Scientist: The surface this antibody Fv covers is a patch of helix and loop on a bacterial methylated-DNA-[protein]-cysteine S-methyltransferase DNA binding domain-containing protein.

The target is: MLSFKERVYTIVSSIPRGEILTYKQVARLAGGPRAYRAVGNILHRHTVATLPCHRVIRSDGSIGGYQWGKQKKKRLLLKEGVKV

The starting antibody is: VH: EVQLLESGGGLVQPGGSLRLSCAASGFTFDVPKMSWVRQAPGKGLEWVSSIIVAVGLTYYADSVKGRFTISRDNSKNTLYLQMNSLRAEDTAVYYCARPYSSDSDYLHALDVWGQGTTVTVSS VL: QAVLTQPASLSASPGASASLTCTLRSGISVGFKDIYWYQQKPGSPPQYLLRYFSDSNKQQGSGVPSRFSGSKDASANAGILLISGLQSEDEADYYCMIAHFLEYVFGGGTKLTVL

Predicted complex (target, then binder):
């Protein structure tokens, strides 16, 4: 049985370049539909460099936080063709 | 060393059902996503369905939605495709495929393929 | 209308180069997609060749010779598979693929004939 954290990592790993999910969408898919703040904390604190956490944004379309700063997150999303 | 072997193909009449299996072997059990891809005789590749194995999240091509169900048996390291209400256009070789590793940069590269199993839907 | 369009066939001589195109439909920019390439010989499953996003973000499949390479033509909105130094064993069907809306989409394939 996977933990909520492990389910979050799995879902985020699957987001293709050029696409996004919201924190709420990730929370729902991971089985905790109200746990979107926990998703944010999990992704902010992760240590897996290849995890595409930058592809998870807020439901209002704003980019949200990022472990290496909002400007780097914005640059990564723009290079992938995601308007922010 | 990761190998995939499909089985369960055969001849079936329209409206019939078949269940395909894809047995995975090798030392790697961390499989983030597995897919079925089919190829009609003389035609190209068509993605059919995928599952994100760890969470059981499934996706389907529009051509098979409501008729096909992808699933996994956690105890047997085996992927299934339940095919119901089969039609002539479902006639194809069915491959299962997956990435070699769970690395997100490699995740969508279908690097490991089985040999395929043939489904013929004919009256 | 098709998401990915490939020419049905292409011929080239041994030792020459072949440039296989994969054109994305209007509304999907090639500059923002990973383009995956597969080779398929008759009677065999497809084999993964490579992924190309940019010169600094690409990946060669295991055991795939360096004479296979990827690129993009932004003006044509197309991914390109270049096969240099063509050999008779390169005669095969070639498919491009993208991940789109969490689904996979293949092109129709190009049959490469090596004369």
């Amino acid at each position: 049985m996977l933990s909520f954290k492990e389910r979050v990592y799995t879902i985020v790993s699957s987001i293709p370049r050029g696409e996004i999910l919201t924190y709420k969408q990730v929370a729902r898919l991971a089985g905790g539909p109200r746990a979107y703040r926990a998703v944010g904390n999990i992704l902010h604190r992760h240590t897996v460099a290849t995890l595409p956490c930058h592809r998870v944004i807020r439901s209002d379309g704003s980019i949200g936080g990022y472990q290496w700063g909002k400007q780097k997150k914005k640059r990564l999303l723009l290079k992938e063709g995601v308007k922010v | 060393e990761v190998q995939l072997l499909e089985s369960g193909g055969g001849l079936v009449q329209p409206g019939g059902s078949l269940r395909l299996s894809c047995a995975a072997s090798g030392f790697t059990f961390d499989v983030p996503k597995m897919s079925w891809v089919r190829q009609a005789p003389g035609k190209g590749l068509e993605w059919v369905s995928s599952i994100i194995v760890a969470v059981g999240l499934t996706y389907y091509a529009d051509s098979v939605k409501g008729r096909f169900t992808i699933s996994r048996d956690n105890s047997k390291n085996t992927l299934y495709l339940q095919m119901n209400s089969l039609r002539a256009e479902d006639t194809a070789v069915y491959y299962c495929a997956r990435p070699y590793s769970s690395d997100s940069d490699y995740l969508h590269a279908l690097d490991v393929w089985g040999q395929g199993t043939t489904v013929t839907v004919s009256s | 209308q098709a998401v990915l369009t490939q020419p049905a066939s292409l011929s080239a001589s041994p030792g020459a180069s072949a440039s296989l195109t994969c054109t994305l439909r209007s509304g999907i920019s090639v500059g923002f997609k990973d383009i995956y390439w597969y080779q398929q010989k008759p009677g065999s499953p497809p084999q993964y060749l490579l992924r190309y996003f940019s010169d600094s973000n690409k990946q060669q499949g295991s055991g795939v010779p360096s004479r296979f390479s990827g690129s993009k033509d932004a003006s044509a909105n197309a991914g390109i598979l270049l096969i240099s130094g063509l050999q008779s064993e390169d005669e095969a069907d070639y498919y491009c693929m993208i991940a789109h809306f969490l689904e996979y989409v293949f092109g129709g394939g190009t049959k490469l004939t090596v004369l």

Colleague: Numbering runs sequentially along each chain. The structures and binding effects are all computed rather than measured, so they may be mistaken.

Scientist: Is binding preserved with light-chain Asp34Lys + Ala99Trp?

Colleague: No, predicted binding falls far below the start. Asp34 originally forms a salt bridge with target Arg17, and Ala99 sits against target Pro16. The variant cannot be placed reliably; charge repulsion and crowding are plausible causes.

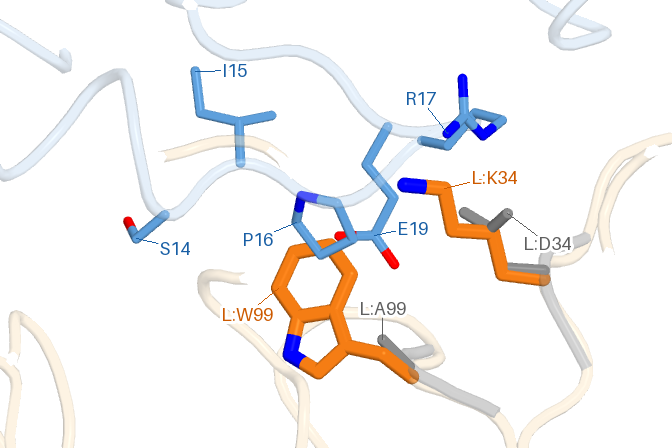
Light-chain Asp34Lys + Ala99Trp is overlaid on the earlier pose near target Pro16 and Arg17, with old side chains gray, new ones orange and target residues blue. Dashes in these pictures mark polar contacts in a single prediction; the discussion ignores those that don't recur across predictions.

Scientist: Is binding impaired by heavy-chain Lys33Ile + Ser104Pro?

Colleague: Not at all; it's predicted to improve, making this the current lead. In CDR-H3, proline gives up serine's hydrogen bond to the target's Thr50 backbone but rests against Ser13, Thr50 and Pro52. In CDR-H1, isoleucine grazes target Ser14, where lysine has no lasting contact. Light-chain His100 also gains a hydrogen bond to target Glu19. Proline may stiffen its loop helpfully, though either mutation could be responsible.

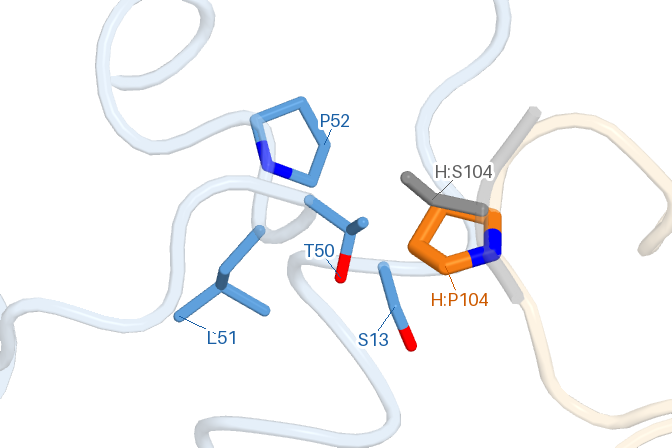
Heavy-chain Ser104Pro appears with target Ser13, Thr50 and Pro52.

Scientist: Claim: adding heavy-chain Pro104Ile + light-chain Asn57Ser makes a better binder. Agree or disagree?

Colleague: Disagree; it's predicted to bind worse than the current lead. Isoleucine keeps proline's partners, and serine in CDR-L2 turns a faint contact with target Arg17 into a hydrogen bond. Heavy-chain Leu107 shifts from target Ser14 to Ser13, but the contacts don't readily explain the decline.

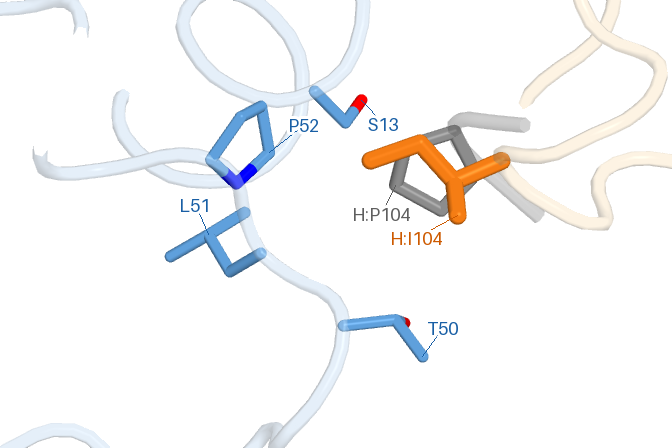
Heavy-chain Pro104Ile is shown beside target Ser13, Thr50 and Pro52.

Scientist: How would heavy-chain Ala54Gly + light-chain Phe32Arg change engagement?

Colleague: It greatly strengthens predicted engagement, so both mutations join the current lead. In CDR-L1, phenylalanine lies across target Lys79, Glu80 and Gly81; arginine keeps Gly81 and hydrogen-bonds to the target's Gly18 backbone. In CDR-H2, alanine presses on target Leu2, whereas glycine only skims that area. Heavy-chain Pro32 and Val55 gain contact with target Thr10. The polar arginine, the smaller glycine or both may let the antibody settle closer.

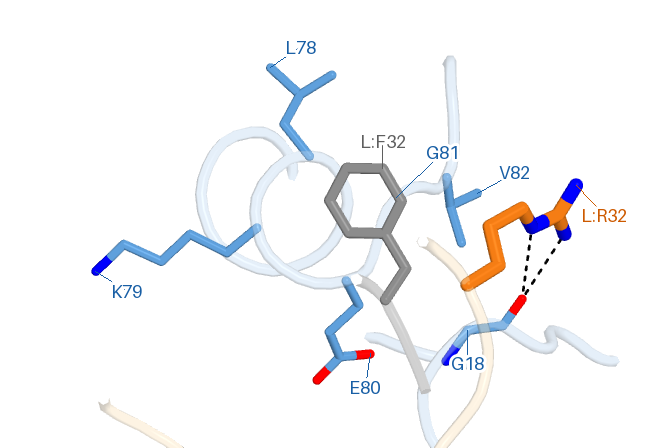
Light-chain Phe32Arg appears with target Gly18, Lys79, Glu80 and Gly81.

Scientist: Does heavy-chain Ile52Arg + light-chain Phe53Tyr weaken the interaction?

Colleague: Yes, sharply, in the prediction. Arginine in CDR-H2 replaces isoleucine's glancing contacts with hydrogen bonds to target Ser13 and Ser14. Tyrosine in CDR-L2 keeps target Arg17 but loses Glu80, and heavy-chain Pro32 slips off target Thr10. The new bonds may not repay the cost of partly burying a charge.

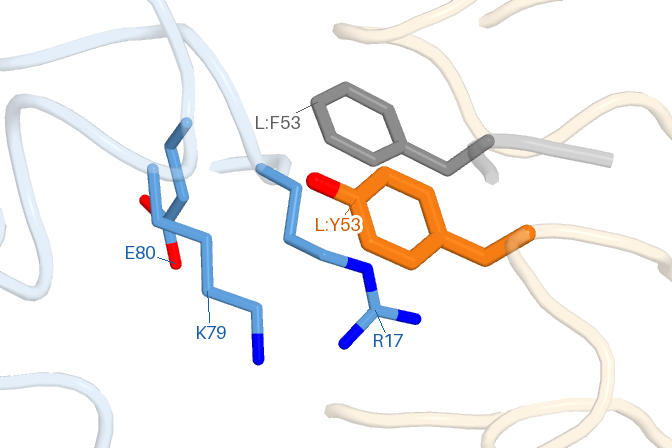
Light-chain Phe53Tyr is drawn with target Arg17, Lys79 and Glu80.

Scientist: Is binding lost with heavy-chain Gly54Asp + Pro104Ala?

Colleague: Predicted binding does decline. Aspartate reaches target Leu2 more fully than glycine, while alanine keeps target Ser13 but loses Thr50 and Pro52. Removing proline's ring or placing a charge beside a hydrophobic leucine could each be costly.

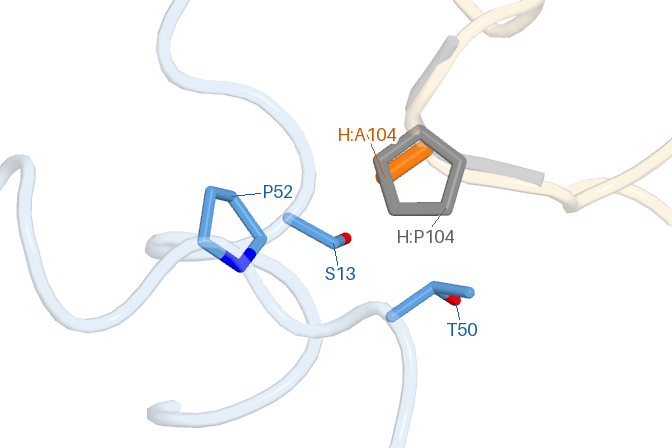
Heavy-chain Pro104Ala appears with target Ser13, Thr50 and Pro52.

Scientist: Is binding preserved with light-chain Gly31Leu + Phe53Met?

Colleague: No, it's predicted to be much reduced. Glycine in CDR-L1 brushes target Glu80 and Gly81, but leucine finds no stable partner. Methionine retains phenylalanine's contacts with target Arg17 and Glu80. So little changes that the cause is unclear; glycine's backbone freedom or the flat aromatic ring may matter.

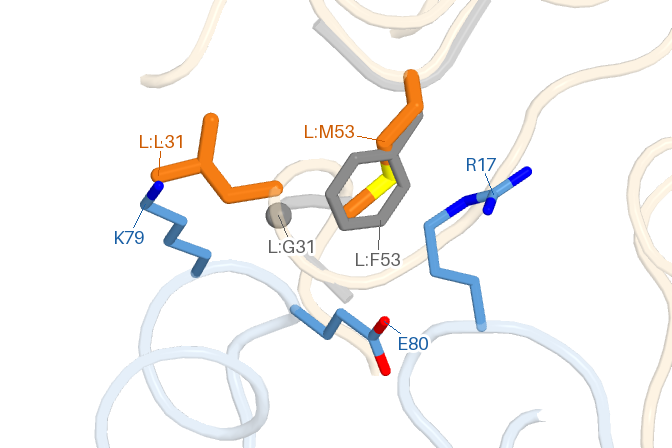
Light-chain Gly31Leu + Phe53Met is shown with target Arg17, Lys79 and Glu80.

Scientist: Is binding impaired by heavy-chain Pro104Ile + light-chain Phe53Tyr?

Colleague: Yes, the modelled impairment is large. Tyrosine adds hydrogen bonds to the target backbone at Lys79 and Glu80, but isoleucine loses target Ser13 and Thr50, keeping only Pro52. Extra hydrogen bonds apparently cannot make up for a poorer fit.

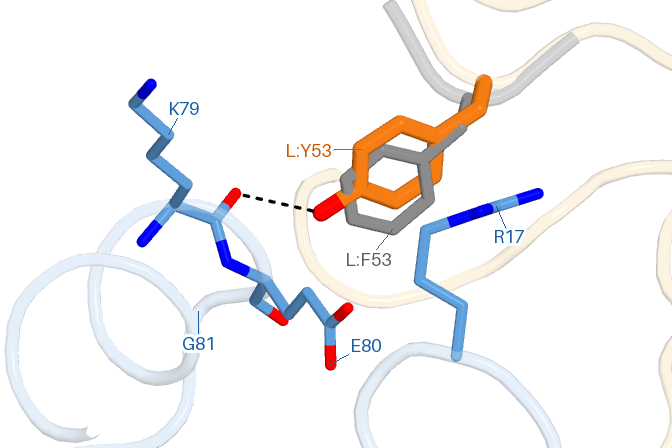
Light-chain Phe53Tyr appears beside target Arg17, Lys79, Glu80 and Gly81.

Scientist: Claim: light-chain Lys33Asn + Phe101Leu beats the current lead. Agree or disagree?

Colleague: Disagree; it's predicted to bind far worse, with no dependable placement. In the current lead, Lys33 forms a salt bridge with target Glu19, and Phe101 in CDR-L3 nestles among target Ser14, Ile15, Leu21 and Leu29. Asparagine removes the charge, and leucine probably covers less of that largely hydrophobic patch.

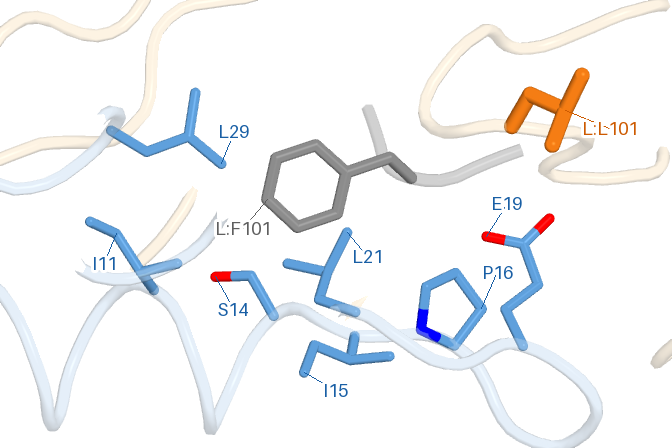
Light-chain Phe101Leu is overlaid on the earlier pose with target Ile15, Glu19, Leu21 and Leu29.

Scientist: How would heavy-chain Val55Gly + light-chain Lys33Gly change engagement?

Colleague: It greatly weakens computed engagement, and the antibody sits differently. Valine's contacts with target Arg7, Thr10 and Ile11 disappear, as does lysine's bridge to target Glu19. Neither glycine holds a contact, suggesting that one or both original side chains help set the orientation.

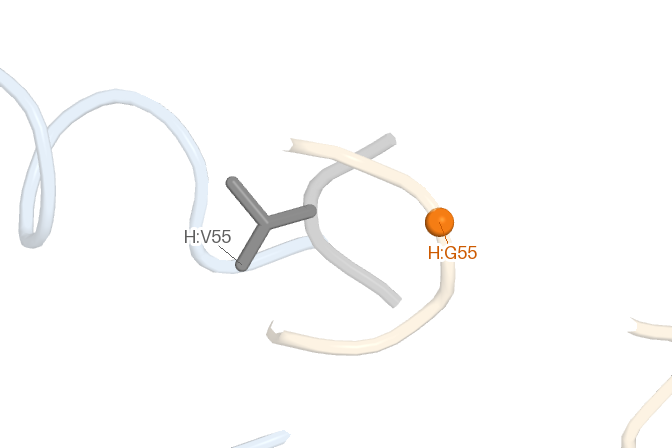
Heavy-chain Val55Gly is shown with the old binder laid onto the new pose and no target residue near enough to draw.

Scientist: Does heavy-chain Ile33Asn + light-chain Asn57Asp weaken the interaction?

Colleague: Yes, it's expected to be far weaker, although aspartate adds a salt bridge to the existing contact with target Arg17. The heavy-chain asparagine loses isoleucine's light touch on target Ser14, and light-chain Phe101 leaves target Leu29. These losses don't fully explain so large a drop.

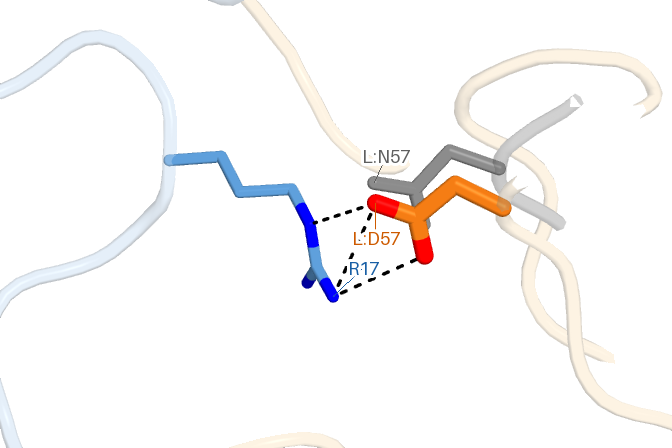
Light-chain Asn57Asp is drawn with target Arg17.

Scientist: Is binding lost with heavy-chain Leu57Gly + light-chain Arg51Lys?

Colleague: Yes, predicted binding falls steeply, and no trustworthy arrangement emerges. Glycine removes the CDR-H2 side chain that meets target Leu29. Framework Arg51 lies near the similarly charged target Arg17, and lysine keeps that charge, so the pair probably sacrifices hydrophobic contact without relieving repulsion.

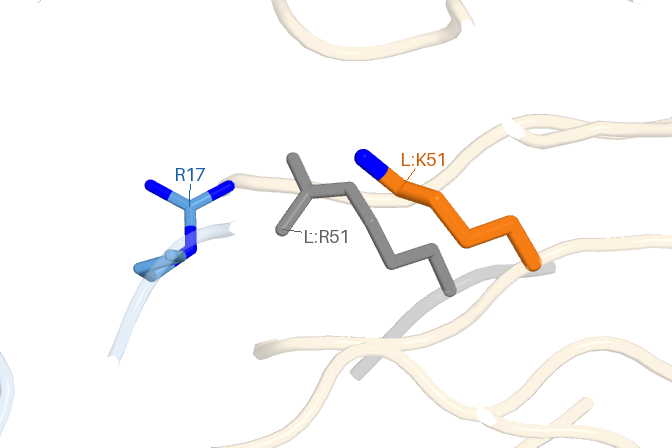
Light-chain Arg51Lys appears with target Arg17.

Scientist: Is binding preserved with heavy-chain Asp105Trp + light-chain Arg32Thr?

Colleague: No, it's predicted to be greatly reduced, and the pose is uncertain. Tryptophan cannot reproduce the CDR-H3 aspartate's salt bridge with target Arg17. Threonine is probably too short to reach the target's Gly18 backbone as arginine does.

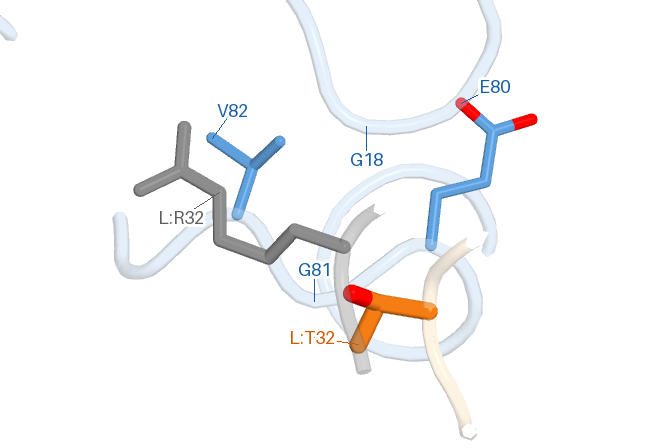
Light-chain Arg32Thr is shown with target Gly18, Glu80 and Gly81.

Scientist: Is binding impaired by heavy-chain Ile52Gln + His108Arg?

Colleague: Yes, severely, according to the prediction. In the current lead, His108 in CDR-H3 hydrogen-bonds to the target's Ser14 backbone and leans on Pro16, while Ile52 grazes target Thr10 and Ser14. The variant has no reliable structure to inspect, but a long, charged arginine may not fit histidine's space.

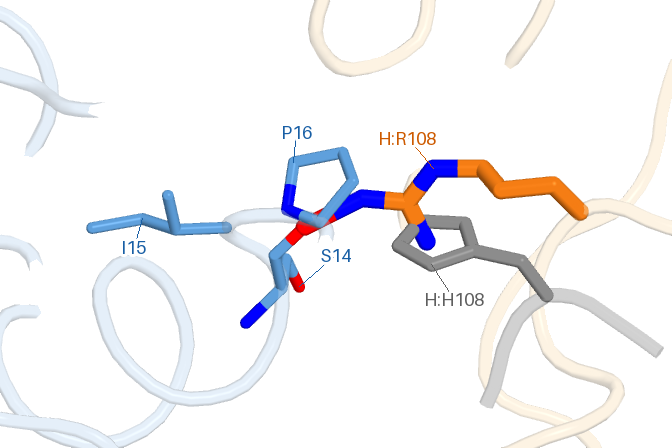
Heavy-chain His108Arg appears with target Ser14, Ile15 and Pro16.

Scientist: Claim: heavy-chain Pro32Ala + Gly54Tyr improves on the current lead. Agree or disagree?

Colleague: Disagree; its computed binding is worse. Alanine in CDR-H1 retains only a trace of proline's contact with target Thr10. Tyrosine gains firmer contact with target Leu2, but heavy-chain Leu107 loses target Ser13. Alanine, aspartate and tyrosine at heavy-chain 54 all reach that leucine in lower-ranked designs, hinting that leaving room suits this spot.

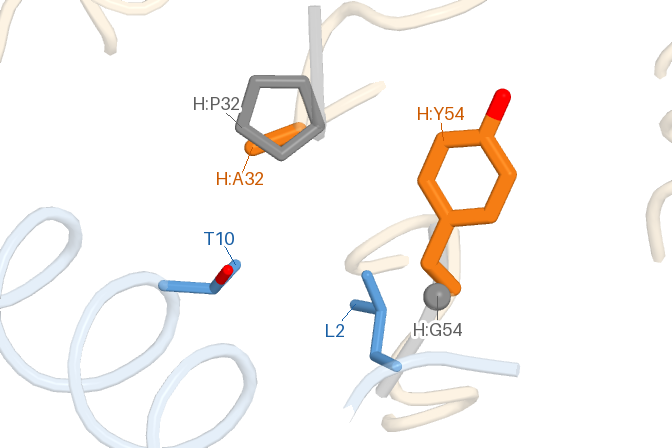
Heavy-chain Pro32Ala + Gly54Tyr is drawn with target Leu2 and Thr10.

Scientist: Does light-chain Arg32His + Phe53Tyr weaken the interaction?

Colleague: Yes, the predicted weakening is large. Histidine lies against target Glu80 and Gly81 but lacks arginine's bond to Gly18. Tyrosine bonds to the target's Lys79 backbone but leaves Glu80, and light-chain Asp34 and Asn57 lose their close packing around target Arg17. All the designs with this tyrosine fare much worse, though none tests it alone.

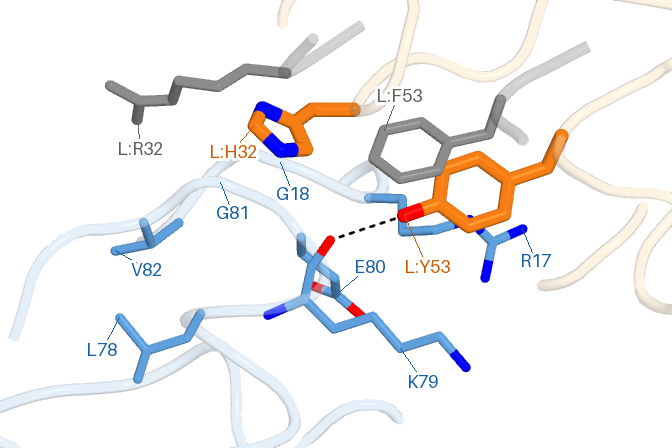
Light-chain Arg32His + Phe53Tyr appears with target Arg17, Gly18, Lys79 and Glu80.

Scientist: Which design ranks best overall?

Colleague: The one carrying heavy-chain Lys33Ile + Ala54Gly + Ser104Pro and light-chain Phe32Arg. It's predicted to bind far better than the start, with a confidently modelled interface.

Its sequence is: VH: EVQLLESGGGLVQPGGSLRLSCAASGFTFDVPIMSWVRQAPGKGLEWVSSIIVGVGLTYYADSVKGRFTISRDNSKNTLYLQMNSLRAEDTAVYYCARPYSSDPDYLHALDVWGQGTTVTVSS VL: QAVLTQPASLSASPGASASLTCTLRSGISVGRKDIYWYQQKPGSPPQYLLRYFSDSNKQQGSGVPSRFSGSKDASANAGILLISGLQSEDEADYYCMIAHFLEYVFGGGTKLTVL

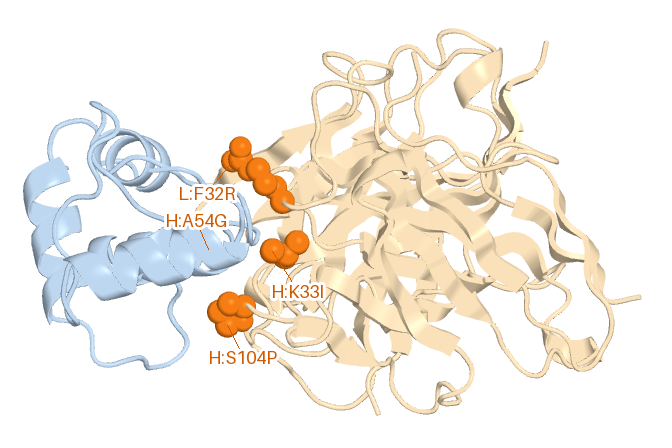
The whole final complex shows the target pale blue, the binder pale orange and side chains that differ from the start as orange spheres.

Scientist: What does this target want from a binder?

Colleague: The predictions favor matching its charged loop. Target Arg17 takes salt bridges from light-chain Asp34 and heavy-chain Asp105, with light-chain Phe53 alongside. Target Glu19 pairs with light-chain Lys33 and His100, while the long light-chain Arg32 reaches the target's Gly18 backbone.

They also favor hydrophobic cover: light-chain Phe101 over target Ile15, Leu21 and Leu29, with heavy-chain Pro32, Val55 and Leu57 along the helices. Compact residues suit the heavy chain elsewhere, with glycine at 54, proline at 104 against target Ser13, Thr50 and Pro52, and histidine at 108 bonding to the target's Ser14 backbone.

Because the mutations come in pairs, each single preference remains an inference. Overall, the predictions disfavor removing charge partners, trimming hydrophobic anchors, adding bulk at compact positions, and accepting a new hydrogen bond or salt bridge at the expense of the surrounding fit.